Client: My target is a cupin type-2 domain-containing protein from Chloroflexota, and my binder is a nanobody. How does the starting design sit?

Target: METMVYPGWRELVTFSTEGPQPQGLLDAEGLKVVVAGLLPGQSIPPHPESLGIFHILEGKGWMTVAGERLAIEAGATVIVPGGVARGLEAQTQLAFMATRVAA

Starting nanobody: QVQLVESGGGLVQAGGSLRLSCAASGFTFSDFYSWWYRQAPGKEREWVAAIDPDGSSSWYADSVKGRFTISRDNAKNTVYLQMNSLKPEDTAVYYCNVAKMKDDIPTEQYWGQGTQVTVSA

In silico complex, binder last:
Amino acid sequence: METMVYPGWRELVTFSTEGPQPQGLLDAEGLKVVVAGLLPGQSIPPHPESLGIFHILEGKGWMTVAGERLAIEAGATVIVPGGVARGLEAQTQLAFMATRVAA
Amino acid sequence: QVQLVESGGGLVQAGGSLRLSCAASGFTFSDFYSWWYRQAPGKEREWVAAIDPDGSSSWYADSVKGRFTISRDNAKNTVYLQMNSLKPEDTAVYYCNVAKMKDDIPTEQYWGQGTQVTVSA
């Protein structure tokens, strides 16, 4: 794996009326990093996945984690254990970075 | 042509039961996660239940745990929501949603038209 420097997230994130369009920053065995954007009212439905670390870069909304709806906003970090269902809902335009780690 | 058609809604007294169905066509249903959402008048749409593509795991919003059960029959391209111990606050239009999920992102997402559930006191 080579050292990579990416431009600021605003140059990487795409907002689309067709839903989130992720930009991959890293896709290595057992480790993925993406950035993505949601327009107001868009969502990622609750679903299970490997351990996830979500950094909210811009906006406000909610994460659903294990059936509970948690308010989030820019600056928040949410850590979701592997196998725990999670979703994301945008109240405003919302940008986030997601890191996934396989066990 | 992709279609999702919900059915089974209606009027029921509190404490009663209903079973909703969502029939899918026009795509390979067994590759998709399925969700039920609901929306009451004047409120935001809220997630109710989810089931994975092979039906082995399911998840529920806290407000419906123990009362609602999501299931699927991939041979019939259908997802179900069994709703027991219904309360007036369960009154809403219920929507079926399906998508493939990759890296926390939904792809190939479709929504049904909705079916009305009304729970009277």
């Amino acid at each position: 794996m080579e050292t990579m420097v990416y431009p600021g997230w605003r140059e990487l994130v795409t907002f689309s009326t067709e839903g989130p369009q992720p930009q991959g920053l890293l896709d290595a065995e057992g480790l993925k990093v993406v950035v993505a954007g949601l327009l107001p009212g868009q969502s990622i439905p609750p679903h299970p996945e490997s351990l996830g670390i979500f950094h909210i870069l811009e906006g406000k909304g909610w994460m659903t984690v294990a059936g509970e709806r948690l308010a989030i906003e820019a600056g928040a970090t949410v850590i979701v254990p592997g196998g725990v269902a999670r979703g994301l809902e945008a109240q405003t335009q919302l940008a986030f970075m997601a890191t996934r780690v396989a066990a | 042509q992709v279609q999702l058609v919900e059915s089974g809604g209606g009027l029921v007294q509190a404490g009663g039961s209903l079973r909703l169905s969502c029939a899918a066509s026009g795509f390979t249903f067994s590759d998709f996660y399925s969700w039920w959402y609901r929306q009451a008048p004047g409120k935001e749409r809220e997630w109710v239940a989810a089931i994975d593509p092979d039906g082995s795991s399911s998840w529920y919003a806290d407000s419906v745990k123990g009362r609602f059960t999501i299931s699927r029959d991939n041979a019939k391209n259908t997802v179900y929501l069994q709703m027991n111990s219904l309360k007036p606050e369960d009154t809403a239009v219920y929507y079926c949603n399906v998508a493939k999920m990759k890296d926390d992102i939904p792809t190939e997402q479709y929504w049904g038209q909705g079916t009305q559930v009304t729970v009277s006191a």

Consultant: All structures and binding effects here are computed, not measured. Numbering runs sequentially along each chain. The nanobody's CDR3 places Asp103 and Asp104 among the target's Lys32, Arg86 and Arg100, while Met101, Ile105 and Pro106 supply nonpolar contacts. Binder Tyr33, Trp35, Trp47 and Trp59 line the target's Pro45–Pro48 loop. Each design is compared with the parent, the best so far.

Client: Take Asp104Pro + Ile105Asn. Asp104 forms salt bridges with target Arg86 and Arg100 and hydrogen-bonds to His47; Ile105 rests on target Pro20 and Pro22.

Consultant: This scores far below the parent, with no reliable pose. Proline cannot supply those polar bonds and restricts the backbone, a plausible cause.

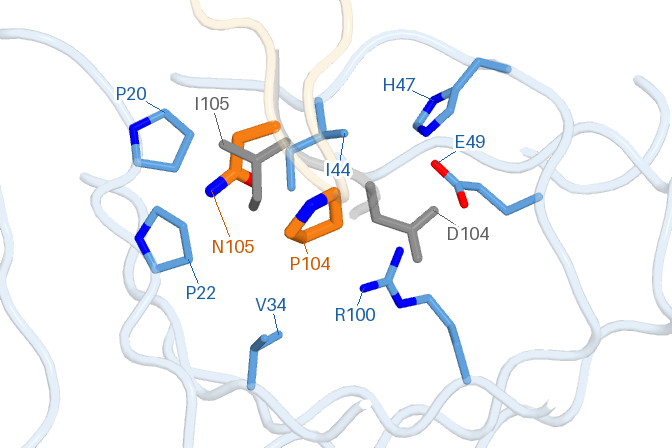
Asp104Pro + Ile105Asn near Pro20, Pro22, His47 and Arg100, with old side chains gray, new ones orange and target residues blue. These views use one predicted model apiece and draw its polar contacts as dashes; the description keeps to bonds found in a majority of the models.

Client: And Asp103Val + Asp104Glu? Asp103 pairs with target Lys32 and Arg100, beside Asp104's arginine contacts.

Consultant: Far below, and its placement is uncertain. Valine removes one charge and glutamate moves the other outward, so either may spoil the fit.

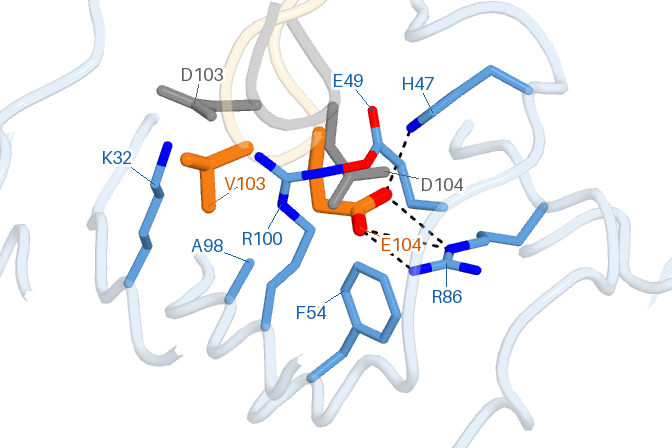
Asp103Val + Asp104Glu near target Lys32, Arg86 and Arg100.

Client: What about Asp104Asn + Gln109Phe? Asp104 meets the target arginines; Gln109 only grazes target Pro45.

Consultant: It falls far below the parent, without a dependable pose. Asparagine keeps aspartate's shape but cannot form salt bridges, though the added phenylalanine could also be responsible.

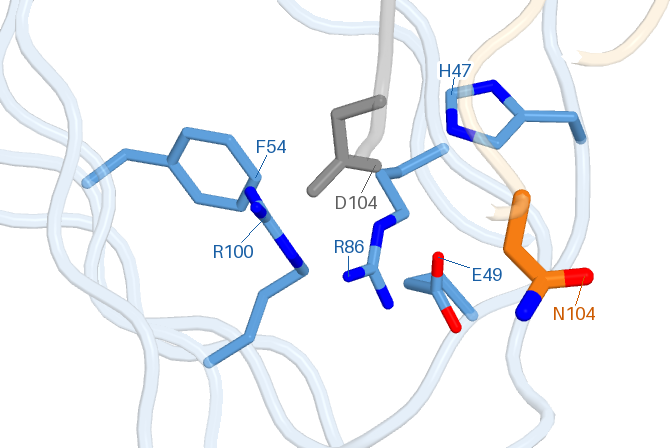
Asp104Asn laid onto the parent's pose, near target His47, Arg86 and Arg100.

Client: Asp103Arg + Pro106Ser? Asp103 faces target Lys32 and Arg100, and Pro106 nestles against target Pro20, Ile44 and Pro45.

Consultant: The pair scores far below and finds no clear position. Arginine would bring positive charge to positive neighbors, while serine offers less nonpolar surface than proline.

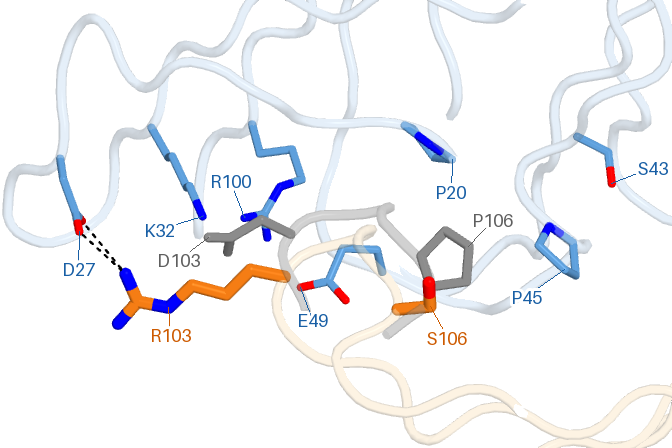
Asp103Arg + Pro106Ser near target Pro20, Lys32, Pro45 and Arg100.

Client: Consider Met101Tyr + Ile105Lys. Met101 lies against target Pro45 and His47, Ile105 against Pro20 and Pro22.

Consultant: Far below the parent, with no trustworthy arrangement. A rigid ring may not fit where flexible methionine does, and lysine brings charge to a nonpolar patch.

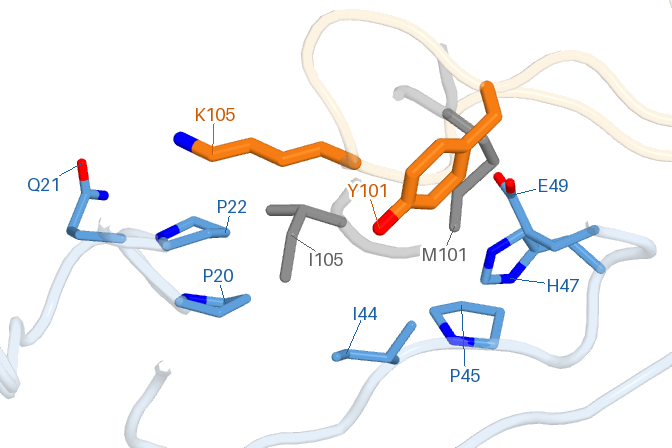
Met101Tyr + Ile105Lys near target Pro20, Pro22, Pro45 and His47.

Client: Tyr33Ser + Asp103Ala removes a ring touching target Pro48 and the partner of target Lys32 and Arg100.

Consultant: That lands far below. Ser33 makes no lasting contact, Ala103 touches only target Val34, and binder Asp62 loses its backbone hydrogen bond to target Gly67. The missing salt bridges are the likelier cost.

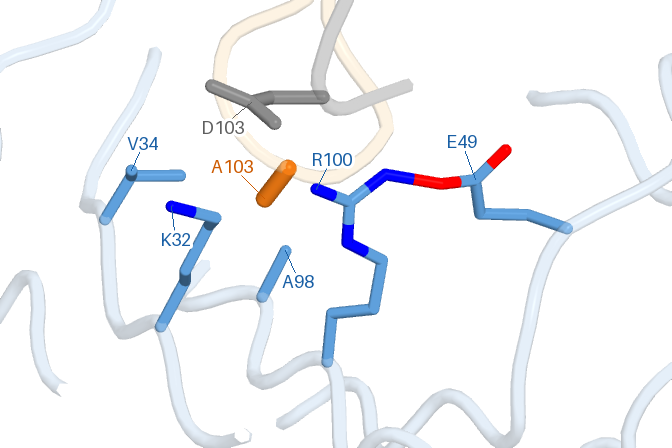
Asp103Ala near target Lys32, Val34 and Arg100.

Client: How about Trp59Ile + Asp103Gln? Trp59 covers target Pro48 and Ala85; Asp103 has its salt bridges.

Consultant: It scores below the parent, and the pose shifts. Ile59 reaches target Pro46 and His47 as well, while Gln103 touches Lys32 and Val34 without charge pairing. Binder Tyr33 gains hydrogen bonds, apparently too little compensation.

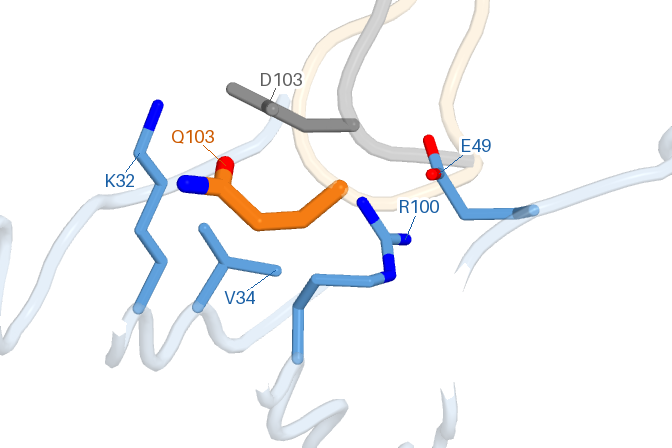
Asp103Gln near target Lys32, Val34 and Arg100.

Client: Tyr33Arg + Met101Pro? The old residues touch the same target loop, Tyr33 at Pro48 and Met101 at Pro45 and His47.

Consultant: The result is far below, with no settled pose. Proline may distort CDR3, or arginine may suit that loop poorly.

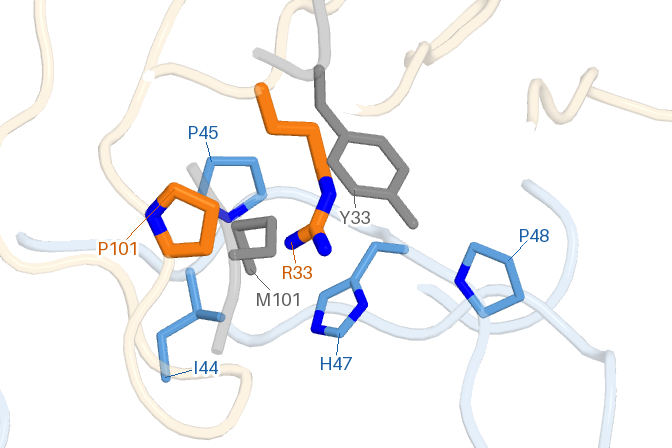
Tyr33Arg + Met101Pro near target Pro45, His47 and Pro48.

Client: Try Asp52Asn + Ile105Asn. Asp52 has no stable target contact; Ile105 sits on target Pro20 and Pro22.

Consultant: This scores above the parent, and both replacements carry forward. Asn52 stays clear, Asn105 retains only Pro22, and binder Asp103 loses its salt bridge to target Arg100. The contacts don't explain the gain, but Asn105 now looks an unlikely culprit in its earlier pairing with Asp104Pro.

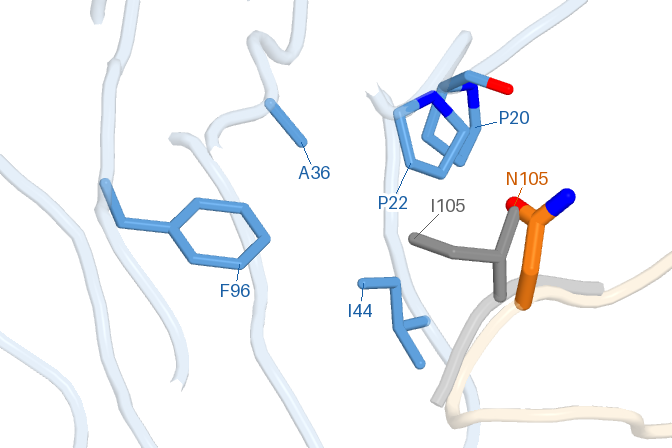
Ile105Asn near target Pro20, Pro22 and Ile44.

Client: Ser58Thr + Trp59Phe? Ser58 is off the interface, and Trp59 leans on target Pro48 and Ala85.

Consultant: It scores about level, so the parent stays. Thr58 makes no steady contact, Phe59 keeps both partners, and binder Asp103 regains its bridge to target Arg100. A smaller aromatic ring seems sufficient.

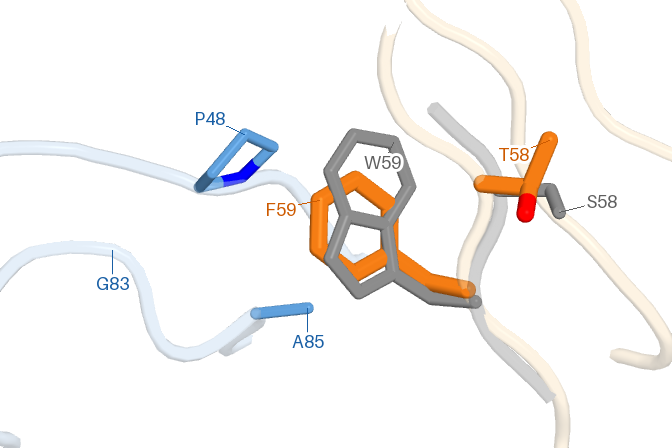
Ser58Thr + Trp59Phe near target Pro48 and Ala85.

Client: What of Met101Tyr + Asn105Thr? Met101 contacts target Pro45 and His47, and Asn105 touches Pro22.

Consultant: Far below, with no credible pose. Tyr101 has now accompanied two large drops, but position 105 changes in both, so the blame remains uncertain.

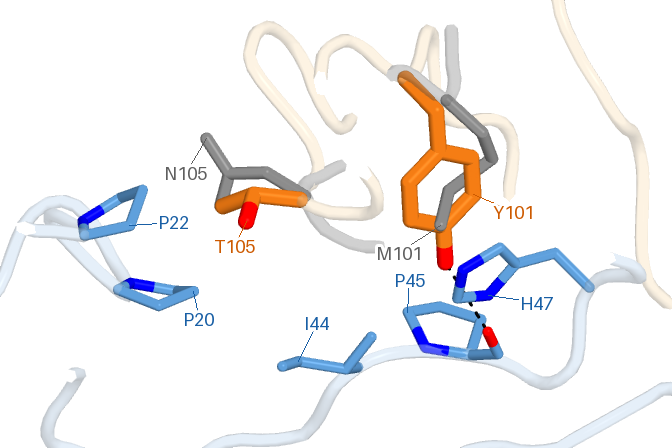
Met101Tyr + Asn105Thr near target Pro22, Pro45 and His47.

Client: In CDR1, Phe32Tyr + Tyr33Gly? Phe32 makes no regular target contact; Tyr33 meets target Pro48.

Consultant: This one scores above and becomes the parent. Neither new residue holds a contact. In the framework, binder Arg45 gains a hydrogen bond to target Gly41's backbone, while binder Glu44 loses its salt bridge to target Arg69. Removing the ring at 33 may let the nanobody settle differently.

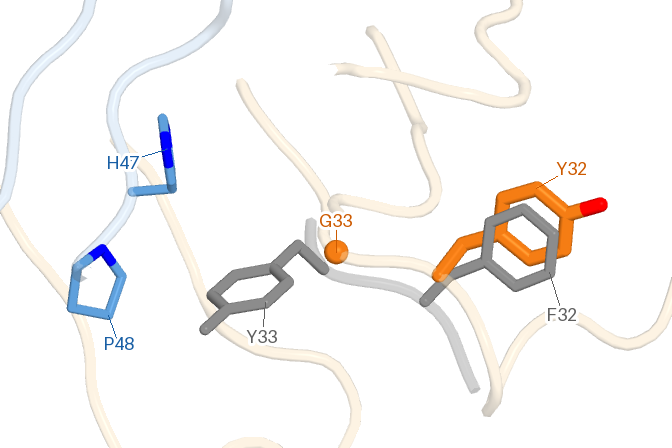
Phe32Tyr + Tyr33Gly near target His47 and Pro48.

Client: Ala50Pro + Asp103Pro? Ala50 brushes target Pro46; Asp103 pairs with target Lys32, and its backbone hydrogen-bonds to Arg100.

Consultant: The design drops far below the parent, its pose unresolved. Pro103 gives up the charge, and either proline could strain the backbone.

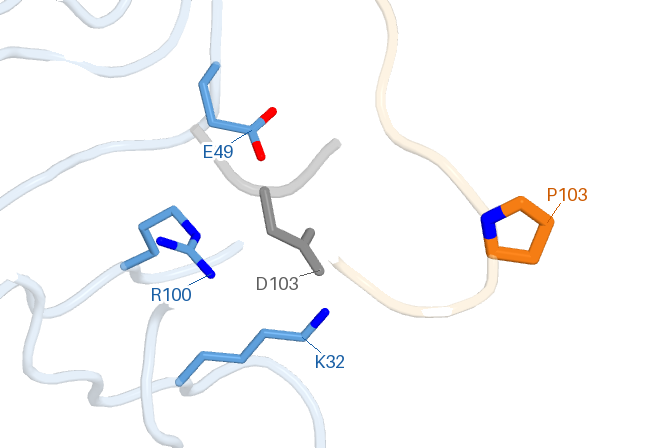
Asp103Pro laid onto the parent's pose, near target Lys32, Glu49 and Arg100.

Client: Asp103Glu + Pro106Leu lengthens the acid facing target Lys32 and replaces the ring against target Pro20, Ile44 and Pro45.

Consultant: It scores far below, with no convincing placement. Charge and nonpolar character are both preserved, which suggests that reach or loop shape matters at one or both positions.

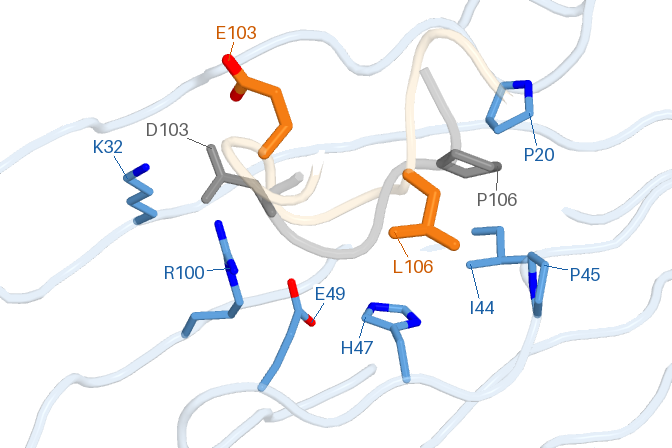
Asp103Glu + Pro106Leu near target Lys32, Ile44, Pro45 and Arg100.

Client: And Asp104Ser + Asn105Phe? Asp104 bridges target Arg86 and Arg100 but lies near the like-charged Glu49; Asn105 touches target Pro22.

Consultant: Roughly even with the parent, which stays. Ser104 hydrogen-bonds to target His47, Glu49 and Arg100. Phe105 spreads over target Pro20, Pro22, Val34, Ala36, Ile44 and Phe96. That packing and serine's bonds may offset the lost salt bridges, so a charge at 104 is not indispensable.

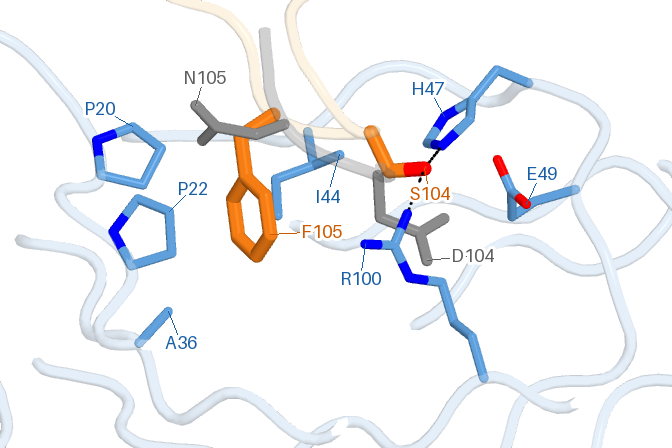
Asp104Ser + Asn105Phe near target Pro20, Pro22, His47, Glu49 and Arg100.

Client: Asn97Asp + Asn105Gly? Asn97 skims target Pro45, and Asn105 rests on Pro22.

Consultant: This comes in far below. Asp97 still only skims Pro45, Gly105 loses contact, and binder Asp103's backbone bond to target Arg100 disappears. Glycine may loosen the loop, or the new charge may be unfavorable.

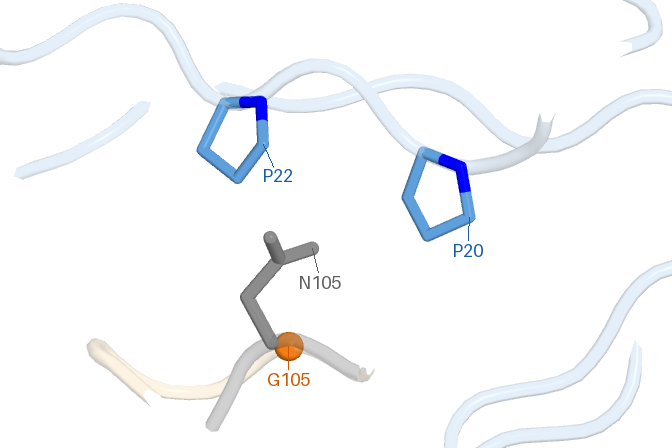
Asn105Gly near target Pro20 and Pro22.

Client: What happens with Trp59Phe + Lys102Ser? Trp59 covers target Pro48 and Ala85; Lys102 has no persistent contact.

Consultant: It scores above the parent, and both are kept. Phe59 holds the same partners and Ser102 has none, but binder Asn105 now hydrogen-bonds to target Pro20's backbone, and binder Gln109 to target Ser43. Since Phe59 made little difference alongside Thr58, removing a positive charge near the target's basic patch may be what helps, though that was never tested alone.

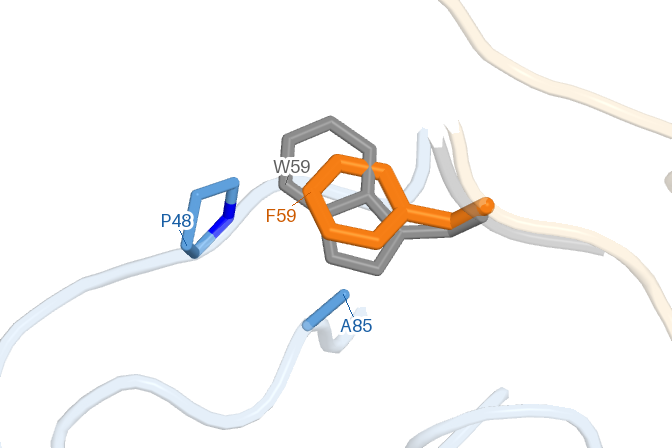
Trp59Phe near target Pro48 and Ala85.

Client: Asp104Gln + Asn105Asp? Asp104 engages target His47, Arg86 and Arg100, and Asn105 bonds to Pro20's backbone.

Consultant: Far below the parent, with no reliable pose. Glutamine is longer and uncharged, while aspartate lacks the amide hydrogens that a backbone carbonyl could accept.

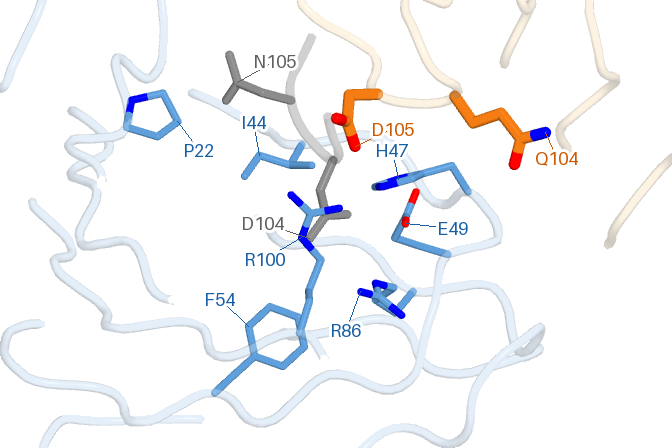
Asp104Gln + Asn105Asp laid onto the parent's pose, near target Pro22, Arg86 and Arg100.

Client: And Pro53Asp + Asn105Thr? Pro53 is away from the target; Asn105 contacts target Pro20 and Pro22.

Consultant: That scores far below. Asp53 stays clear, and Thr105 touches both prolines but loses the hydrogen bond. Binder Arg45 also loses its bond to target Gly41. Those losses may matter, as may altered CDR2 shape.

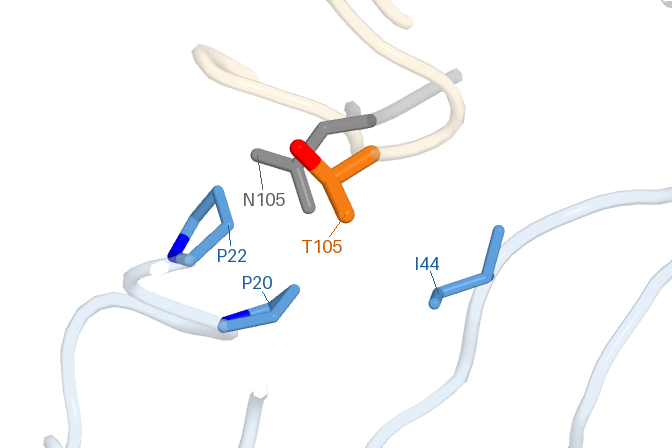
Asn105Thr near target Pro20, Pro22 and Ile44.

Client: Which design is best overall?

Consultant: The one carrying Phe32Tyr + Tyr33Gly + Asp52Asn + Trp59Phe + Lys102Ser + Ile105Asn. It scores far above the start, with a confidently predicted interface.

Final nanobody: QVQLVESGGGLVQAGGSLRLSCAASGFTFSDYGSWWYRQAPGKEREWVAAINPDGSSSFYADSVKGRFTISRDNAKNTVYLQMNSLKPEDTAVYYCNVAKMSDDNPTEQYWGQGTQVTVSA

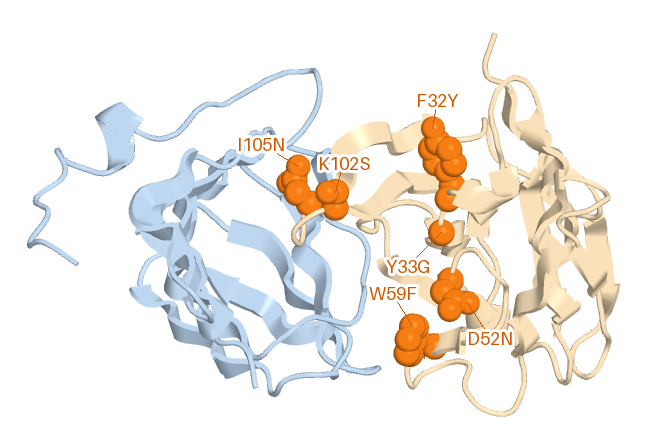
The final complex, target pale blue and binder pale orange, with side chains that differ from the start as orange spheres.

Client: So what does this target want from a binder?

Consultant: The predictions favor short acids at binder 103 and 104, facing target Lys32, Arg86 and Arg100. Every design replacing Asp103 scores lower; at 104, only serine paired with Phe105 holds level. They also favor keeping Met101 and Pro106 against the target's nonpolar surface around Pro45. Position 105 suits asparagine, which can bond to target Pro20's backbone, or possibly a ring covering the neighboring hydrophobic patch.

Aromatic Trp35, Trp47 and Phe59 line the target's proline-rich loop. The framework contributes too: binder Tyr37 and Arg45 meet target Glu89, and binder Asp62 bonds to target Gly67's backbone. The best design also has small residues at 33 and 102, neither touching the target steadily.

Avoid new prolines in CDR3, longer side chains at 103 or 104, tyrosine at 101, and glycine, threonine or charged residues at 105. All these replacements come in pairs, so the advice for any single position remains an inference.